The target is the bacterial peptide methionine sulfoxide reductase MsrA.

Target sequence: MTRYTRIPFPALRRLTPLASLLGGLLLVGHAHAFDPQTVPKGVAEGVAQGQEVAIFAGGCFWCMEGPFDKLEGVISTTSGYTAGEQDNPTYKQVSSGGTGHTEAVKVVYEPEKVSYDTLLDVFWHNIDPVAVDRQFCDAGTQYRSGIYPLDEAQRDAAEASRDALKDRFPDGIATEIEAAGPWYAAEDYHQDFYKKNPVRYRFYRAGCGRDDRLEEIWGDDAPAH

Starting minibinder: EKLTEKEFIALMQRALLKLENGEITFEEAAELMFYAKENAEEDYNELFSKFYKIMFKRFGPPP

Predicted structure:
């Protein structure tokens, strides 16, 4: 099992405000990681109190729900579009390659049961970190890999996780790390595709060569089929 | 007992033709193509990938 080399950035970003505020009583509220009123449009949908959100692009979103769904503490995964500028995109528009959006997965989770660092580990081992504007068999900017942090703590963790992989990928890691933007859930047909369409999903996955490439990249660290 | 490359291609082409003619569903064609892959004497991954691309380009989502 691969372990992160984690740099303890979270403490650095928040300790200064605490020192100045002991006269104020509102202090505990601003220390919480997730605030549904501060996140971009669409991100807070389906999120209960005490839950958090992580957003990842790993190519075809049919393949990205399962790795997260099997983790204890993950409440839900939703396939969607993000990182582009076009509002309310459809699958057909995103597939044309002109919207700037990625195919992505929104992961709602219980932080007391699964950490963002664990989600990052699952993400990295389920993608090709060196592929540019593609993942596996799927070419196009909509299939680029990405991590979209919702706050400074997630950004620091995401950057640390990418830095920890730099020596393994000396020609560079293509995965973008960009502040989260608006989230648009994909059409119902795409949700839980691997569960609803097991034969079609298995056929896609076999023909795409995703698992063979993951084994080539990660070796013993590759996810189980 | 294992399928040669020629037999593999023939089974893959037959499954695709039946799908194109409306004789079987996408899922039934995929199962026939898996049968060919599982019974082939070698891993014909590049050939399999070519048929998979045709299947999704012509008969997959979207609409």
């Amino acid at each position: 099992m691969t372990r992160y080399t984690r740099i303890p950035f979270p403490a650095l970003r928040r300790l200064t405000p605490l020192a100045s505020l002991l006269g104020g009583l509102l202090l505990v509220g601003h220390a919480h990681a997730f605030d549904p009123q501060t996140v971009p449009k669409g991100v807070a949908e389906g999120v209960a109190q005490g839950q958090e959100v992580a957003i990842f692009a790993g190519g075809c979103f049919w393949c990205m729900e399962g790795p997260f769904d099997k983790l204890e503490g993950v409440i839900s995964t939703t396939s969607g579009y993000t990182a582009g500028e076009q509002d309310n995109p459809t699958y057909k528009q995103v597939s044309s390659g002109g919207t700037g959006h990625t195919e992505a997965v929104k992961v709602v989770y219980e932080p007391e049961k699964v950490s963002y660092d664990t989600l990052l580990d699952v993400f990295w081992h389920n993608i090709d970190p060196v592929a540019v504007d593609r993942q596996f068999c799927d070419a196009g900017t909509q299939y680029r890999s990405g991590i979209y942090p919702l706050d400074e703590a997630q950004r620091d963790a995401a950057e640390a996780s990418r830095d920890a992989l730099k020596d393994r990928f000396p020609d560079g890691i293509a995965t973008e790390i960009e502040a989260a933007g608006p989230w648009y859930a994909a059409e119902d047909y795409h949700q839980d595709f691997y569960k609803k369409n097991p034969v079609r999903y298995r056929f896609y996955r076999a023909g795409c060569g995703r698992d063979d490439r993951l084994e080539e990249i990660w070796g013993d660290d590759a996810p189980a089929h | 007992e294992k399928l040669t490359e020629k037999e593999f291609i023939a089974l893959m082409q037959r499954a695709l033709l039946k799908l194109e003619n409306g004789e079987i569903t996408f899922e039934e064609a995929a199962e026939l193509m898996f049968y060919a892959k599982e019974n082939a004497e070698e891993d014909y991954n590049e050939l399999f990938s070519k048929f998979y691309k045709i299947m999704f380009k012509r008969f997959g989502p979207p609409p």

None of these binders has been made or assayed, so every structure and every effect on binding is a prediction.

The first mutant is F34L, in the binder's second helix, where the phenylalanine lies against the target's R202, F203 and A206. Predicted affinity rises sharply, and this becomes the parent sequence. The leucine keeps R202 and F203, while A206 passes to the binder's K37, and the backbone of the binder's P63 picks up a hydrogen bond to the target's Y91. The binder loses the salt bridge from its E31 to R202 and the hydrogen bond from its S49 to the backbone of the target's G207. A smaller hydrophobic side chain may let the helix settle more comfortably here.

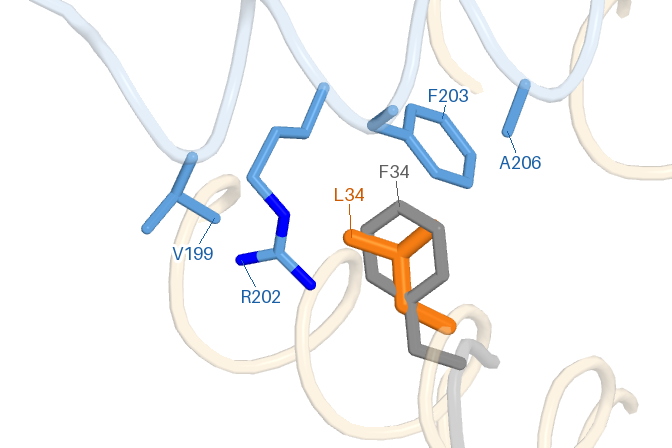
F34L beside the target's V199, R202, F203 and A206, with the old side chain in gray, the new one in orange and target residues in blue. The close-ups each come from a single predicted structure, whose polar contacts are dashed; the text follows the consensus of the predictions, so the two can differ.

L34A trims that leucine, which rests on the target's R202 and F203, to a methyl group. The mutant scores far below the parent sequence and cannot be placed on the target with confidence. Alanine is probably too short to cover the F203 ring and the aliphatic stem of R202.

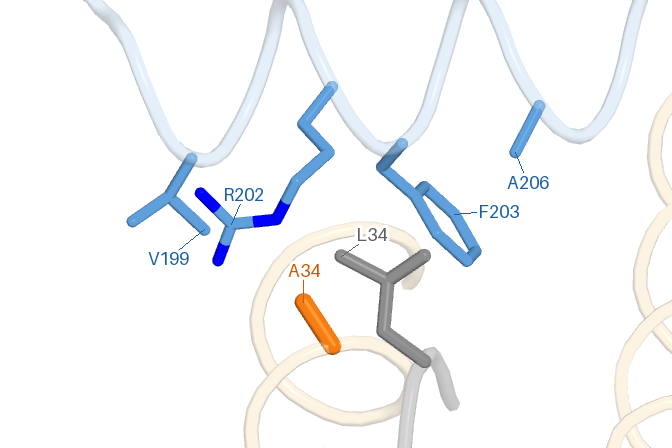
L34A with the target's V199, R202, F203 and A206.

In the binder's C-terminal loop, P61I replaces a proline that sits on the target's Y189. This is predicted to diminish binding. The isoleucine leaves Y189 and only grazes the target's W62 and R200. Proline both stacks well on aromatic rings and restrains the backbone, and either property could be what is missed.

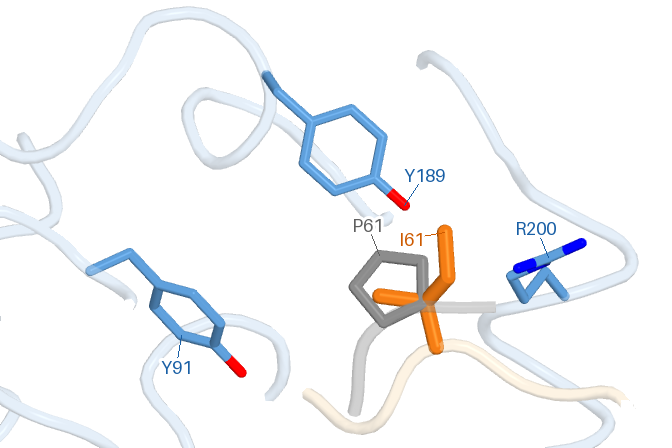
P61I near the target's Y91, Y189 and R200.

F26I changes a ring in the second helix that contacts the target's R200 and F203. It underperforms badly in silico. The isoleucine finds no lasting partner, the binder's F56 loses the target's R200 and Y204, and the binder's P62 loses its backbone hydrogen bond to the target's Y91. The binder's N45 now meets the target's D212 and its S49 regains the bond to G207, but these do not compensate. A short, branched side chain apparently cannot span the gap that the ring fills.

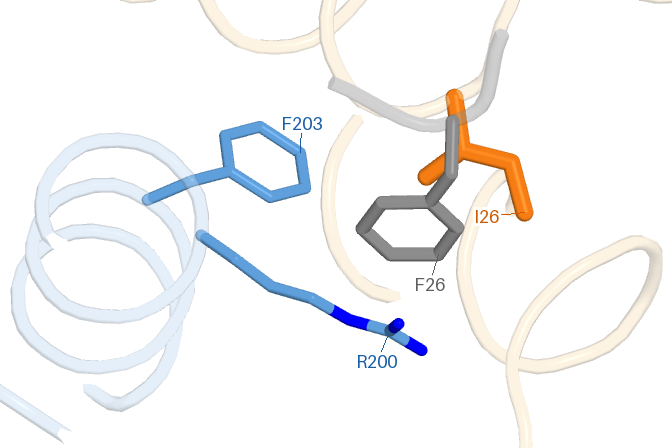
P63I aside, F26I is shown with the target's R200 and F203.

P63I alters the binder's last residue, which in the parent sequence touches the target's C60, W62 and Y204 and makes backbone hydrogen bonds to Y91 and Y143. The mutation is predicted to be deleterious. Of those partners the isoleucine keeps only Y91, through packing alone, perhaps because its branched bulk fits poorly where the proline sits.

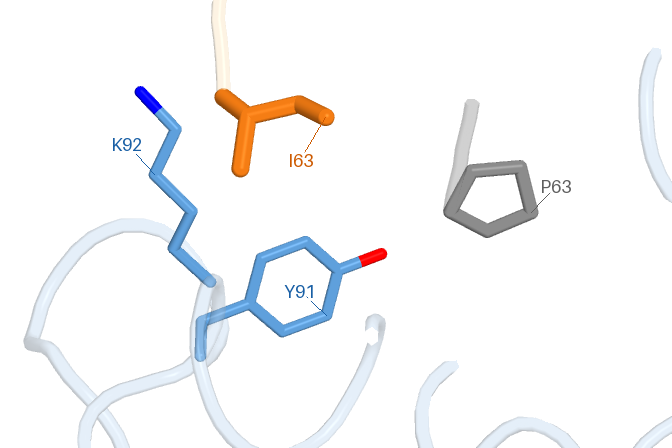
P63I with the target's Y91 and K92, the old binder overlaid on the new pose.

L34Q puts a polar amide in place of the leucine that covers the target's R202 and F203. Predicted affinity falls steeply. The glutamine still reaches F203 but gives up R202. Since it has ample length, the likelier problem is a polar group on a surface that prefers hydrocarbon.

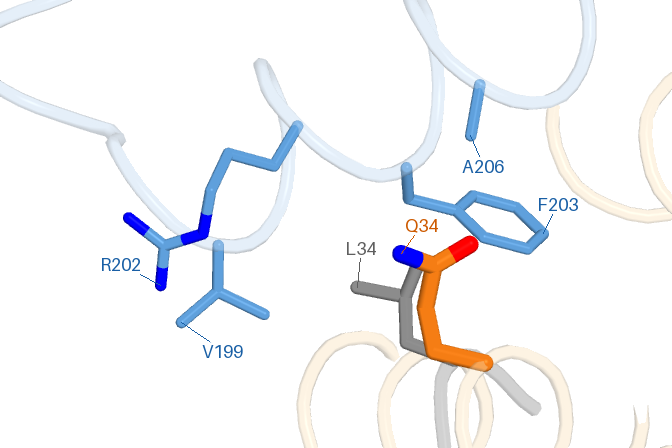
L34Q alongside the target's V199, R202, F203 and A206.

L34D brings a negative charge to the same spot, where the leucine meets the target's R202 and F203. This mutant scores far below the parent sequence, and its binding mode is left uncertain. One might expect a salt bridge with R202, but aspartate is short, costly to strip of water and a poor helix former. Together, the variants at this position suggest a need for a medium-sized nonpolar side chain.

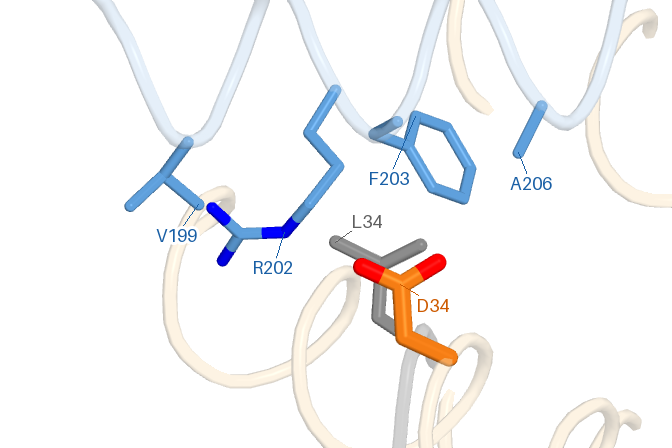
L34D with the target's V199, R202, F203 and A206.

In the binder's third helix, Y52M replaces a tyrosine lying across the target's F203, Y204 and G207. The mutation is predicted to boost binding and joins F34L in the parent sequence. Methionine keeps the same partners, while the binder's E27 adds packing against the target's R200 and its S49 recovers the hydrogen bond to the G207 backbone. Removing the broad ring may allow the helix to sit more snugly.

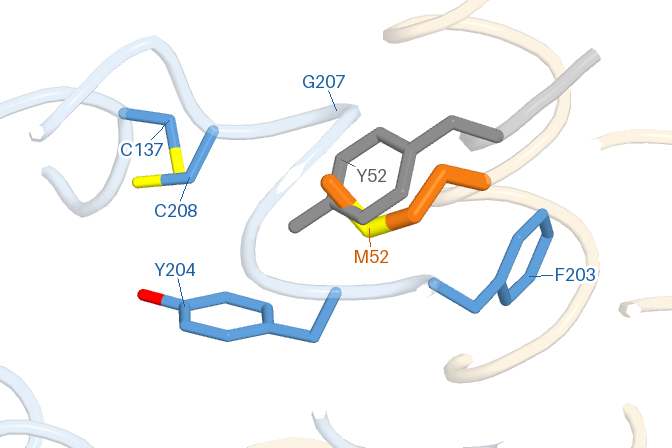
Y52M among the target's C137, F203, Y204, G207 and C208.

P63S changes the terminal proline, which in this parent sequence rests on the target's W62 and Y204. The predicted effect is neutral. The serine leaves both rings and just brushes the target's K92, so the proline's contacts seem dispensable here. The earlier penalty may have come from isoleucine itself, although the two mutations have different parent sequences.

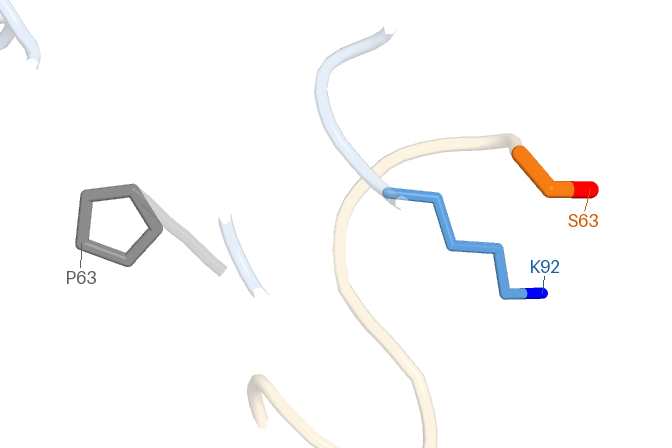
P63S near the target's K92, with the old binder superimposed on the new pose.

F48M replaces a third-helix ring that covers the target's F203, A206 and G207. It is predicted to be strongly deleterious. The binder adopts a different pose, with the methionine against the target's C137 and G207 and away from F203 and A206. Although methionine serves well at position 52, this site seems to need a flat, rigid ring to hold the binder in register.

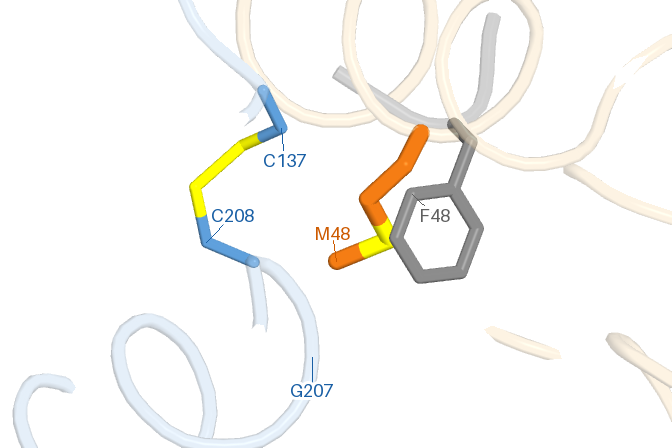
F48M with the target's C137, G207 and C208, the old binder laid over the new pose.

E31F swaps a second-helix glutamate that touches the target's V199 for an aromatic residue. The mutant scores level with the parent sequence and is not carried forward. The ring makes only glancing contact with V199, and the binder's F56 loses the target's R200. Position 31 probably lies at the rim, where extra hydrophobic surface has little to bury against.

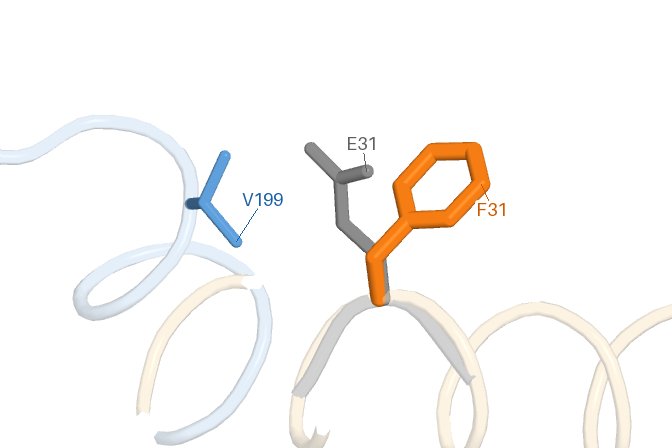
E31F next to the target's V199.

F56N puts a small polar residue in place of a third-helix ring that contacts the target's W62, R200, F203 and Y204. Predicted affinity falls. The pose changes, and the asparagine retains only W62 while hydrogen bonding to the target's Y189. That bond is apparently a poor trade for filling a largely aromatic pocket.

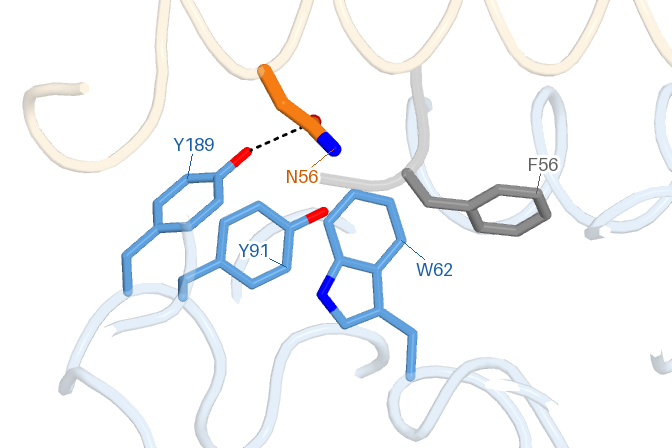
F56N with the target's W62, Y91 and Y189, the old binder overlaid on the new pose.

F26Y adds a hydroxyl to the ring that lies against the target's R200 and F203. The mutant underperforms in silico by a wide margin. The binder shifts, taking the tyrosine to the target's V199 and R202. The binder's A15 and L16 now meet F203 and its L19 meets V199, while its E27 loses both V199 and R200, salt bridge included. The original site may have no room or partner for a hydroxyl, and with the isoleucine result this points to a close fit for phenylalanine.

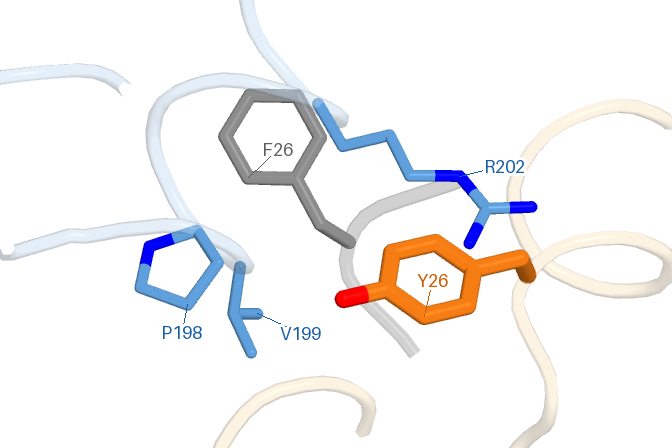
F26Y with the target's P198, V199 and R202, the old binder superimposed on the new pose.

M52V shortens the methionine that contacts the target's F203, Y204 and G207. Predicted affinity holds steady, and the parent sequence keeps methionine. Valine stays on F203 and G207 but no longer reaches Y204. That contact therefore looks optional, which fits the idea that the earlier gain comes from shedding tyrosine more than from anything unique to methionine.

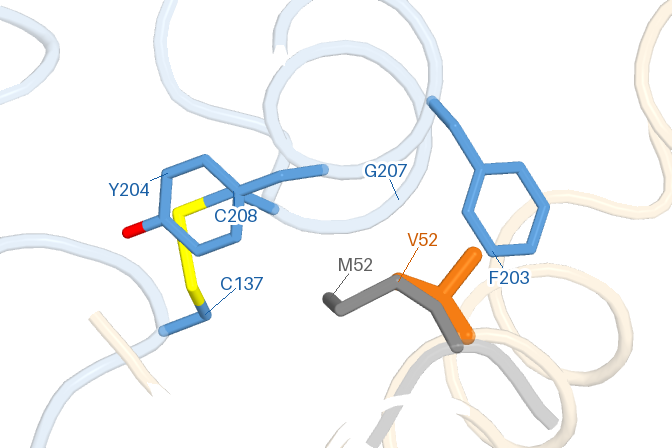
M52V among the target's C137, F203, Y204, G207 and C208.

M55I exchanges a third-helix methionine on the target's F203 for a branched residue of similar size. It is predicted to be neutral and is not adopted. Isoleucine touches F203 as well, so either nonpolar shape seems adequate.

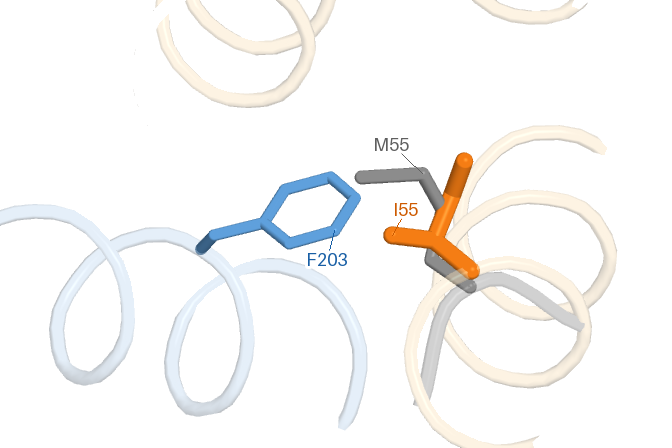
M55I against the target's F203.

The best design carries F34L and Y52M. It scores far above the starting binder in silico, and its interface is modelled with confidence.

Final sequence: EKLTEKEFIALMQRALLKLENGEITFEEAAELMLYAKENAEEDYNELFSKFMKIMFKRFGPPP

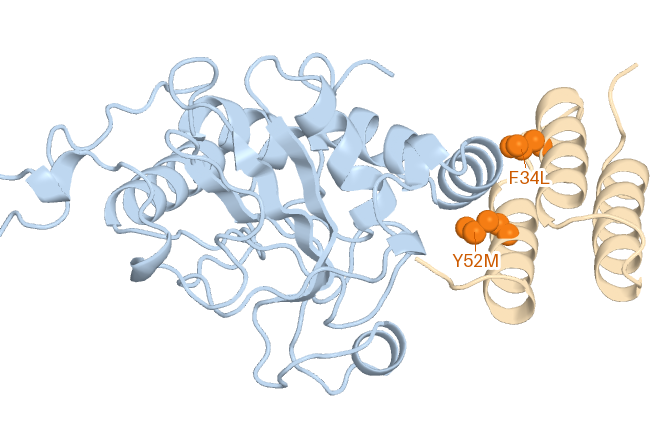
The final complex, with the target in pale blue, the binder in pale orange and the side chains that differ from the start as orange spheres.

The predictions favor a binder that wraps the target's F203 in nonpolar side chains from two helices, here at positions 26, 30, 33, 34, 48, 52 and 55. Phenylalanine is preferred at binder positions 26 and 48, and at 56, where it also reaches the target's W62, R200 and Y204. Aliphatic residues do better than the starting rings at the other key sites, with leucine at 34 and methionine or valine at 52. Proline is favored at 61, against the target's Y189, while positions 31 and 55 tolerate the changes tried. Around this core, the binder's E27 forms a salt bridge with the target's R200, and its S49 and P62 hydrogen bond to G207 and Y91 respectively, though no mutant tests these residues directly. The predictions argue against very small, polar or charged residues at 34, a small polar residue at 56, even conservative replacements at 26 and 48, and isoleucine at 61 or 63.